Fitting a nanobody to a mixed-charge surface of an Ig-like domain

The site on this Ig-like domain repeat protein from Nocardioides daphniae posed an awkward chemical problem. Its strands offered acids, lysines and backbone groups close together, all well served by water. A binder had to repay the cost of displacing that water, and a charge that suited one neighbor could repel the next.

The target sequence: MVQFRFDIGRDGCGGVDGWYVDNVKVTTCLVAVDVEATHSPSPVEQGKPSKVTVKVSRDGTAGSTPTGEVRLTGPGGKGFGTKTVKNGKATFDLPKNLPLGSHTFTAAYLGEGQFAPAKDQVKVIVKAKAKAGSTTRASVAPKSLRPRQDFKVTVTVKSRAVKTVNGKVVLRVKGAKVGQGTLRNGKVVIKVTRNFKPGKYSLVAAYMGSAKVKASRTTVKFTVRKR

The starting nanobody: QVQLQESGGGLVQPGGSLRLSCAASGLISSIYIMSWYRQAPGKERELVATTKSRGSTTQYADSVKGRFTISRDNAKNTVSLQMNSLKPEDTAVYYCNLEEYRRGRTPDYWGQGTQVTVSS

Here is the predicted structure of the unmutated complex.
Amino acid sequence: MVQFRFDIGRDGCGGVDGWYVDNVKVTTCLVAVDVEATHSPSPVEQGKPSKVTVKVSRDGTAGSTPTGEVRLTGPGGKGFGTKTVKNGKATFDLPKNLPLGSHTFTAAYLGEGQFAPAKDQVKVIVKAKAKAGSTTRASVAPKSLRPRQDFKVTVTVKSRAVKTVNGKVVLRVKGAKVGQGTLRNGKVVIKVTRNFKPGKYSLVAAYMGSAKVKASRTTVKFTVRKR
Amino acid sequence: QVQLQESGGGLVQPGGSLRLSCAASGLISSIYIMSWYRQAPGKERELVATTKSRGSTTQYADSVKGRFTISRDNAKNTVSLQMNSLKPEDTAVYYCNLEEYRRGRTPDYWGQGTQVTVSS
């Protein structure tokens, strides 16, 4: 504790208004502390664990590591705990249910003894889960058509990471849509009733993807006969 | 009132490079985060890269790691984004963002944006 005293005397003859003390400033020589907050992994996939690591160090000298506490707060000032600095570090486990996007957190070293308080900010970045890959396969029956004959396209879509593949399949010939359907248990049978002139054709079966599964496509050939 | 001035956008061929720059004025706090965001037509704005006013820590979106480098010059309150190995998917308006720490609030500021177009 430091106290300051201001003394004023008077001459005893009056007429003296005294003196005024204003703008008194008191300063202290605290040791500056560097605070560095990091988020790892960054970005974090939604639903996966991550941490904020807060490093606390003093400037430039060999000597004792700062002791004390760090408080972590998130957007809107929401508290995420207070932890003791151990070996210049405090680690905060983040909840797995943070929303997608970027969230700014503040790490506040609260100061202790000779060590000054200090703060740092860090973005906690939450990304969407990666979509699983898929493989599309298709077959045409019959592969050789009479003029104006309808045919069926059987499309199957599989993914190693997703047991039941859902979503829309679109069929195209020369860029024009000739049919569509929705997978059921990774399979759909689509009837094509469009008439084609005699010739050889390539049909593209395109799985359009879903929330969990990437799009994929394949090409199958069919022939329209003159008779 | 913080103001951000972006520069360095343009048209570039795939595989090429651009360097974006953003200068900040009117800062009150010594604690802030500067970031680059981008927004392609019909898509939501996404974070590209971020750096802090203190320390050396940077963060990147997965789609740009290894290709883009954010750096800052604290004497000029300027952040730069070096964009290498550009792809057509990088075409977007790029925005500079600054989040300034203040008691109980983190107001943020946005630049006007600079267009980056990657096409052959």

Every structure and outcome here came from computer prediction, and nothing was measured at the bench. Numbering runs sequentially along each chain, without an antibody scheme. Substitutions were always in the binder, and each trial was compared with the working design, the best so far, which changed only where I say so.

The first trial was Ile33→Arg + Lys52→His + Glu99→Gln. Ile33 lay against target residues 121 to 123. Lys52 paired with target Asp120 and hydrogen-bonded to the backbone of Ala37 and Gln121, while Glu99 paired with target Lys123. Predicted affinity fell sharply, and no reliable binding geometry emerged. Removing salt bridges while bringing arginine near a lysine could explain this.

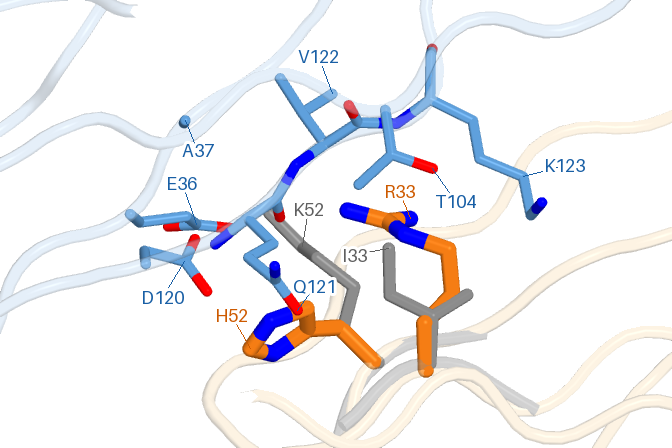
Lys52→His and Ile33→Arg on the earlier pose near target Asp120 and Lys123, with old side chains gray, new ones orange and target residues blue. Here and below, any dashes link polar atoms that lie close in one sampled model; some don't hold up in repeat predictions, and the text doesn't count them.

Next came Tyr101→Lys + Gly104→Asn, in CDR3. Tyr101 rested on target Thr106, Lys119 and Gln121; Gly104 had no steady partner. Predicted affinity was lower, and the pose was uncertain. Perhaps a lysine sat poorly where the ring had hydrogen-bonded to target Lys119.

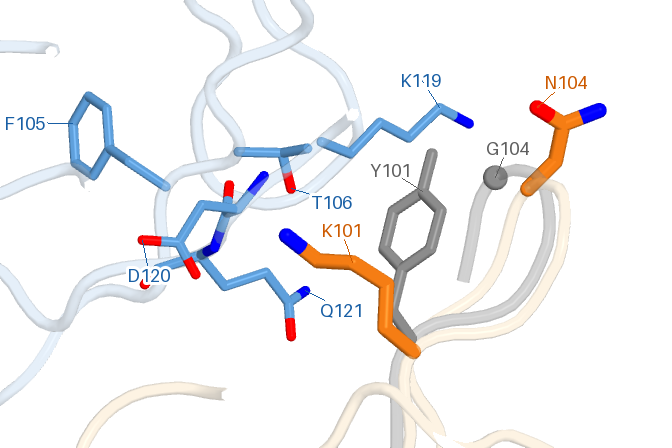
Tyr101→Lys and Gly104→Asn on the earlier pose, with target Thr106, Lys119 and Gln121.

The third trial tested Gly104→Asn + Thr106→Leu, the binder's Thr106 having only grazed target Gln121. This was predicted to be advantageous, and it became the working design. In a shifted pose, Asn104 hydrogen-bonded to target Lys119, and Leu106 covered target Thr104 and Gln121. The added bond and nonpolar surface apparently outweighed packing lost at binder Ile31 and Thr57.

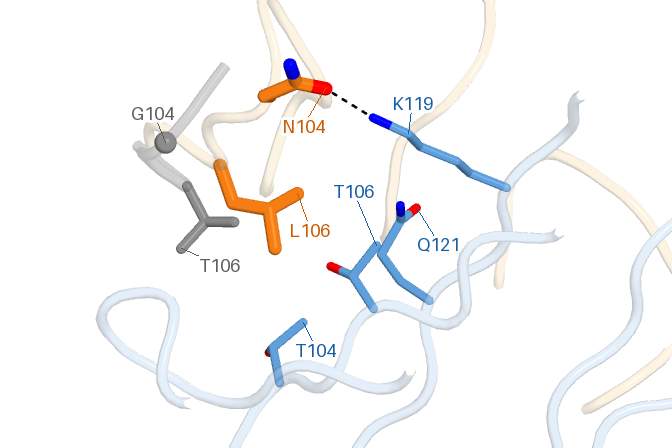
Thr106→Leu and Gly104→Asn beside target Thr104, Lys119 and Gln121.

Thr57→Ile + Tyr101→Lys then replaced a CDR2 hydroxyl bonded to target Glu36, along with the ring against target Lys119. Predicted affinity dropped steeply, with no dependable pose. Isoleucine cannot replace that hydrogen bond, though either substitution could have been responsible.

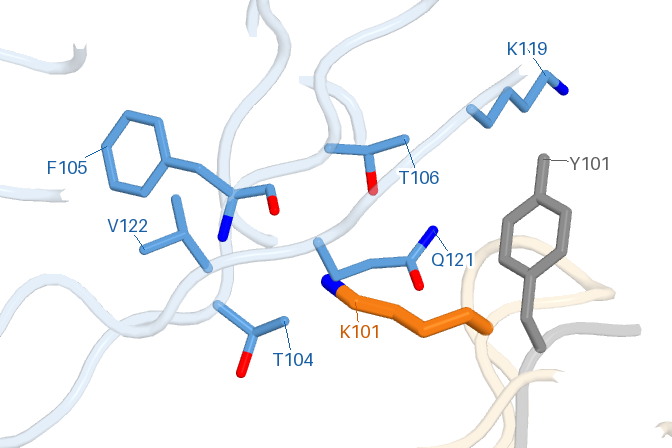
Tyr101→Lys on the earlier pose, near target Thr106, Lys119 and Gln121.

In the fifth trial, Ile33→Met + Glu99→Leu + Asn104→Asp altered the partners of target Gln121, Lys123 and Lys119, respectively. The set was predicted to be very damaging, and the binder could not be placed reliably. Leucine probably left target Lys123 without a countercharge.

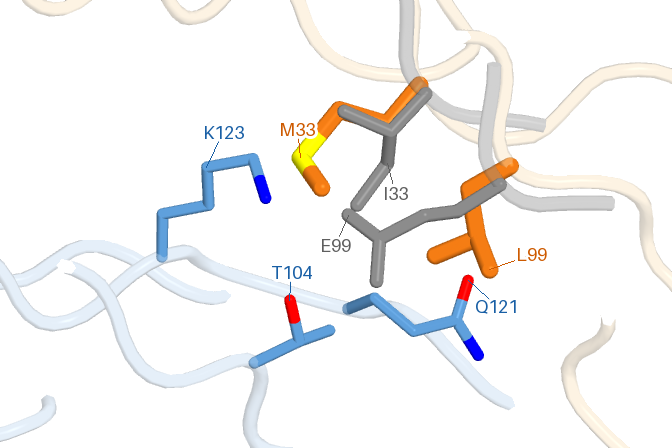
Ile33→Met and Glu99→Leu on the earlier pose, by target Thr104, Gln121 and Lys123.

Thr57→Ile + Gln59→Glu + Asn104→Phe followed. Thr57 and Asn104 bonded to target Glu36 and Lys119, and Gln59 to target Ser42 and the backbone of Lys123. Predicted affinity was far lower, and the geometry was unresolved. None of the new side chains normally donates a hydrogen bond, a plausible handicap on so polar a surface.

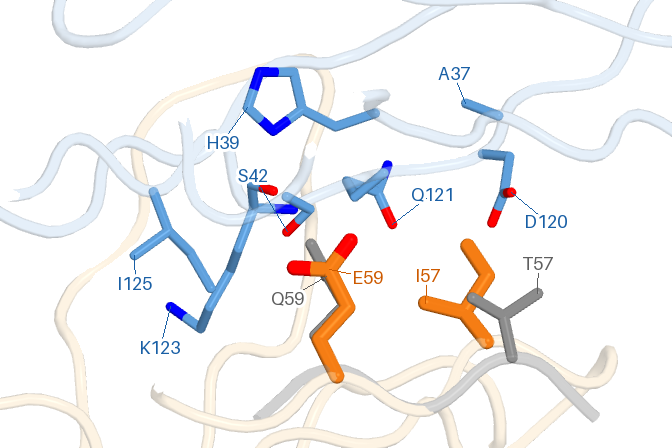
Gln59→Glu and Thr57→Ile on the earlier pose, with target Ser42, Lys123 and Ile125.

The seventh trial was Ile33→Asp + Arg103→Gly. Ile33 leaned on target Gln121, and Arg103 made no lasting contact. The pair was expected to reduce affinity greatly and gave no trustworthy pose. In this arrangement, trading a nonpolar contact for a charge may have cost too much.

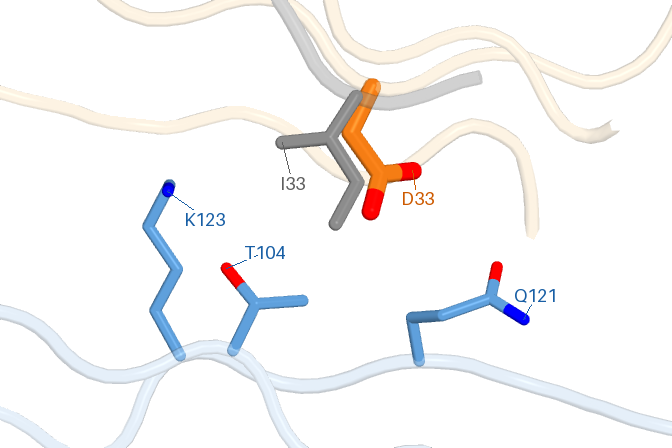
Ile33→Asp on the earlier pose, near target Thr104, Gln121 and Lys123.

Lys52→Val + Gln59→Glu + Glu99→His changed the partners of target Asp120, Ser42 and Lys123. Predicted affinity fell heavily, with no settled placement. Valine has neither lysine's reach nor its charge, which was one likely cost among several.

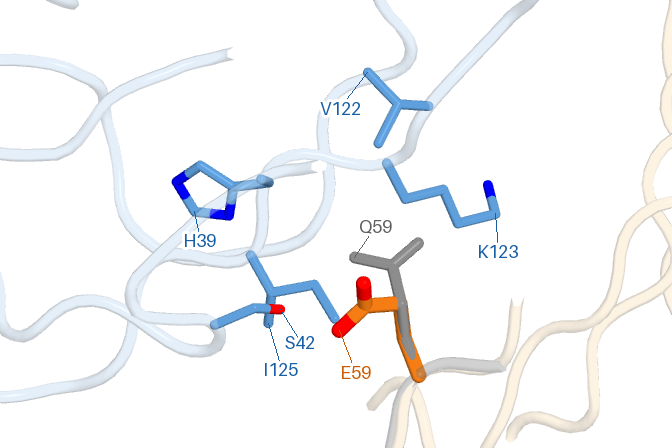
Gln59→Glu on the earlier pose, beside target Ser42, Lys123 and Ile125.

The ninth trial, Thr50→Asn + Glu99→Pro, involved residues that both met target Lys123, through packing and a salt bridge respectively. It was predicted to be severely damaging, and the pose was indeterminate. Proline removed the charge and may also have distorted the base of CDR3.

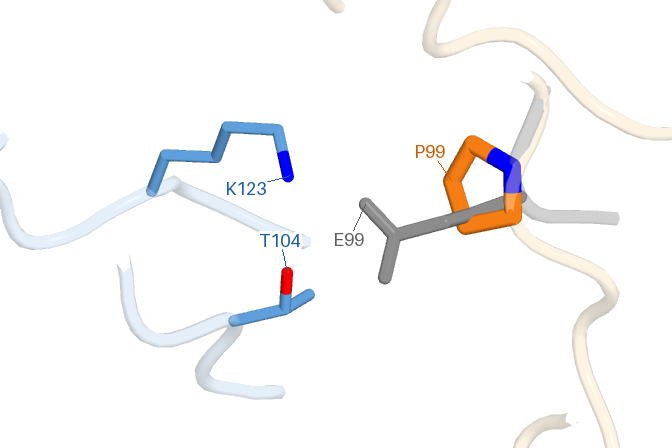
Glu99→Pro on the earlier pose, with target Thr104 and Lys123.

With Lys52→Gln + Thr57→Val, the residues at stake were those bonded to target Asp120 and Glu36. Predicted affinity was much lower, without a credible pose. Similar shapes were apparently no substitute for a charge and a hydroxyl.

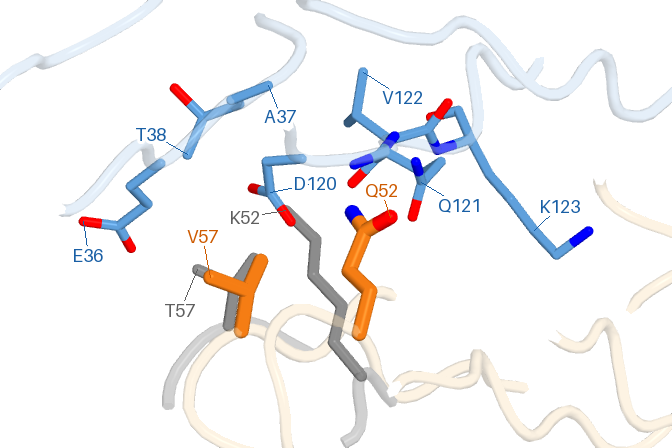
Lys52→Gln and Thr57→Val on the earlier pose, near target Glu36, Thr38 and Asp120.

Thr50→Pro + Leu106→His exchanged residues resting on target Lys123 and on target Thr104 and Gln121. These were expected to reduce affinity strongly, and no firm geometry appeared. Proline may have disturbed the binder's strand, or histidine may have covered the surface less well.

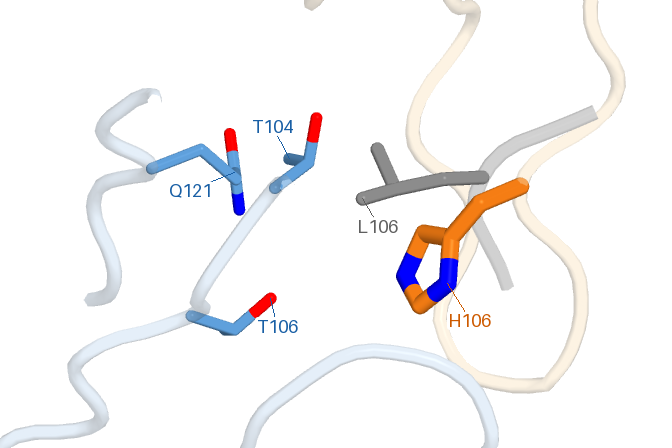
Leu106→His on the earlier pose, by target Thr104, Thr106 and Gln121.

The twelfth trial combined Ile31→Arg + Gly55→Ser + Tyr101→Lys. Ile31, in CDR1, only brushed target Gln121, Gly55 had no steady partner, and Tyr101 still lay against target Lys119. Predicted affinity rose greatly, and this became the working design. The pose shifted, with Arg31 forming salt bridges to target Asp34 and Asp59, and Ser55 bonding to target Glu36. Lys101 paired with target Asp34 and Asp120 and bonded to the backbone of Val35. Binder Asn104 lost its bond to target Lys119, whose backbone now bonded to that of binder Arg103.

Lys101 had already appeared in two variants with lower predicted affinity, so its value seemed to depend on context. Arg31 and Ser55 may have helped establish a pose in which it could reach the acids.

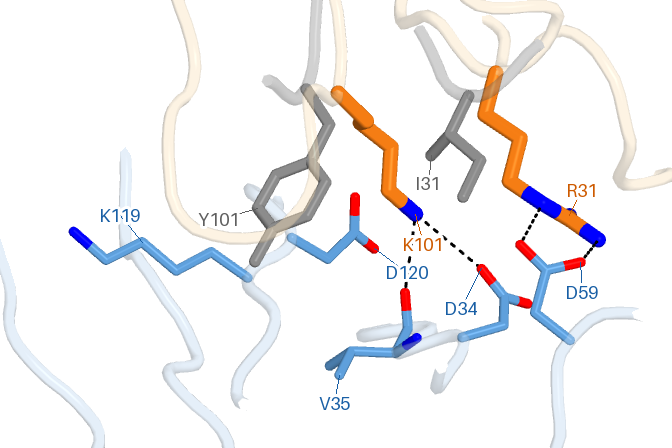
Tyr101→Lys and Ile31→Arg with target Asp34, Asp59 and Asp120, the old binder overlaid on the new pose.

Ile33→Asp + Arg103→Gly was then tried on this background, where Ile33 touched target Gln121 and Arg103 held that backbone bond. Predicted affinity was higher, and the pair joined the working design. Gly103 kept the bond, which needs no side chain, and binder Arg54 gained a salt bridge to target Asp34 and a backbone hydrogen bond with Glu36. Asp33 sat near target Glu36 and Asp120, so its own contacts did not explain the gain. The contrast with the seventh trial suggested that the surrounding residues and pose decided the effect.

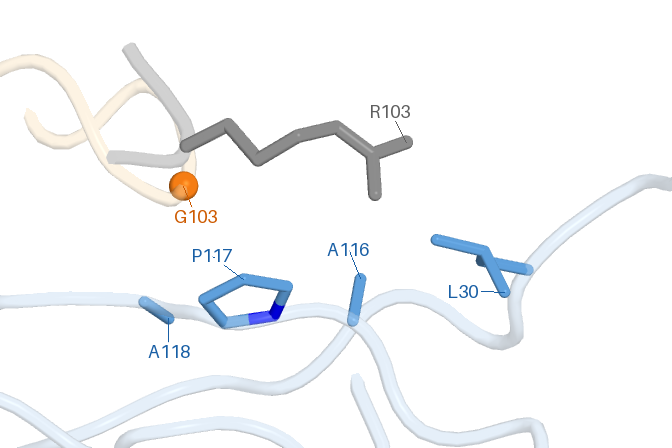
Arg103→Gly near target Ala116, Pro117 and Ala118.

The fourteenth trial was Arg54→Gly + Leu106→Ala. Arg54 engaged target Asp34, Glu36 and Ser57, while Leu106 lay across target residues 119 to 121. Predicted affinity fell a long way. Gly54 had no stable contact, and Ala106 scarcely reached target Lys119. A new salt bridge from binder Arg102 to target Asp59 apparently could not offset those losses.

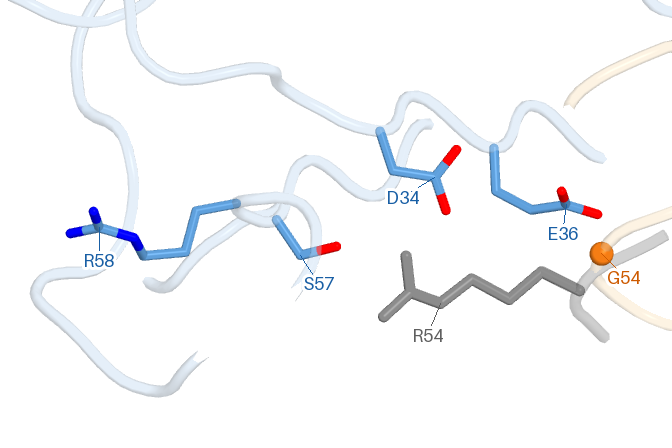
Arg54→Gly with target Asp34, Glu36 and Ser57.

In Lys52→Met + Glu99→Ala, the lysine still paired with target Asp120, while Glu99 now sat near that same acid and touched target Gln121. The change was predicted to be highly damaging, leaving the pose in doubt. Since removing Glu99 might have eased repulsion, the lost lysine charge was the likelier cause.

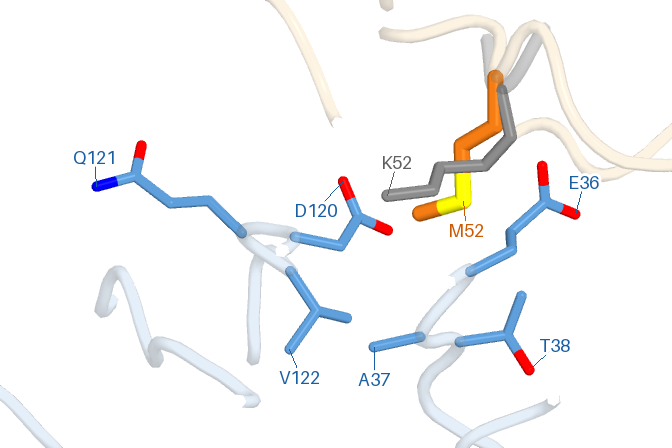
Lys52→Met on the earlier pose, near target Ala37, Asp120 and Gln121.

Thr50→Ile + Lys52→Leu replaced a threonine at the fringe of target Lys123 and the lysine linking target Ala37, Asp120 and Gln121. Predicted affinity was far lower. Ile50 did settle against target Lys123, but Leu52 found no steady partner. Extra nonpolar contact seemed a poor exchange for that polar network.

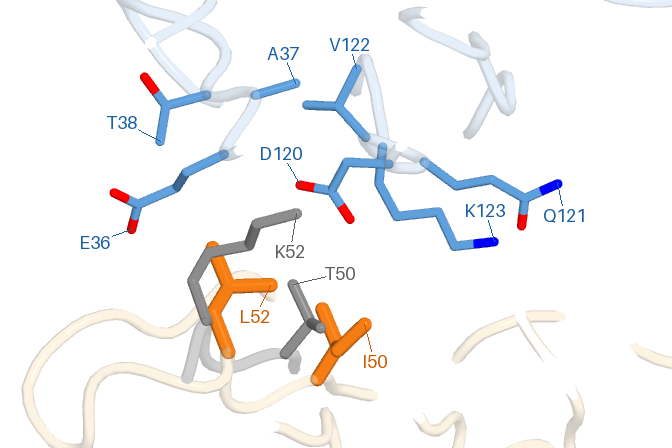
Lys52→Leu and Thr50→Ile with target Ala37, Asp120 and Lys123.

The seventeenth trial tested Arg31→Lys + Asp33→Asn. Arg31 bridged target Asp34 and Asp59, and Asp33 faced like charges on target Glu36 and Asp120. The pair was predicted to be tolerated, with essentially no change, and was not kept. Asn33 hydrogen-bonded to target Asp120, but binder Lys101 lost its salt bridge there, and Lys31 paired only with target Asp59. Gains and losses may have cancelled.

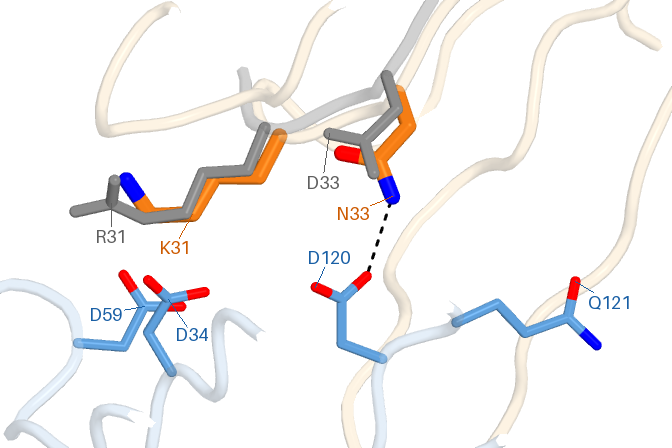
Arg31→Lys and Asp33→Asn beside target Asp34, Asp59 and Asp120.

The best design was therefore that of the thirteenth trial, carrying Ile31→Arg + Ile33→Asp + Gly55→Ser + Tyr101→Lys + Arg103→Gly + Gly104→Asn + Thr106→Leu. Its interface was confidently modelled, and its predicted affinity was far above the start.

The final sequence: QVQLQESGGGLVQPGGSLRLSCAASGLISSRYDMSWYRQAPGKERELVATTKSRSSTTQYADSVKGRFTISRDNAKNTVSLQMNSLKPEDTAVYYCNLEEKRGNRLPDYWGQGTQVTVSS

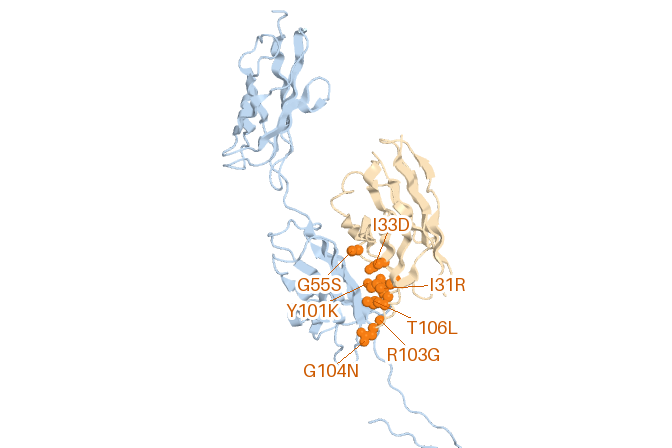
The final complex, with the target pale blue, the binder pale orange and side chains differing from the start as orange spheres.

What the predictions favored was long, positive side chains at binder positions 31, 52, 54 and 101, facing the target's acidic patch of Asp34, Glu36, Asp59 and Asp120. They also favored a small hydroxyl at binder position 55 for target Glu36, a leucine-sized group at 106 over target residues 119 to 121, and a backbone bond from 103 to target Lys119. Further along, binder Tyr37, Leu47, Gln59 and Asp62 supplied hydrogen bonds, packing and a countercharge around target Ser42, Lys123, Ile125 and Lys127.

The predictions argued against removing the charge from binder Lys52, or trimming Arg54 and Leu106 together. Variants that replaced binder Glu99, made position 57 nonpolar or put glutamate at 59 also fared badly, whereas position 33 accepted aspartate or asparagine in the later pose. Because no substitution was tested alone, these preferences remained inferences, each tied to the pose in which it appeared.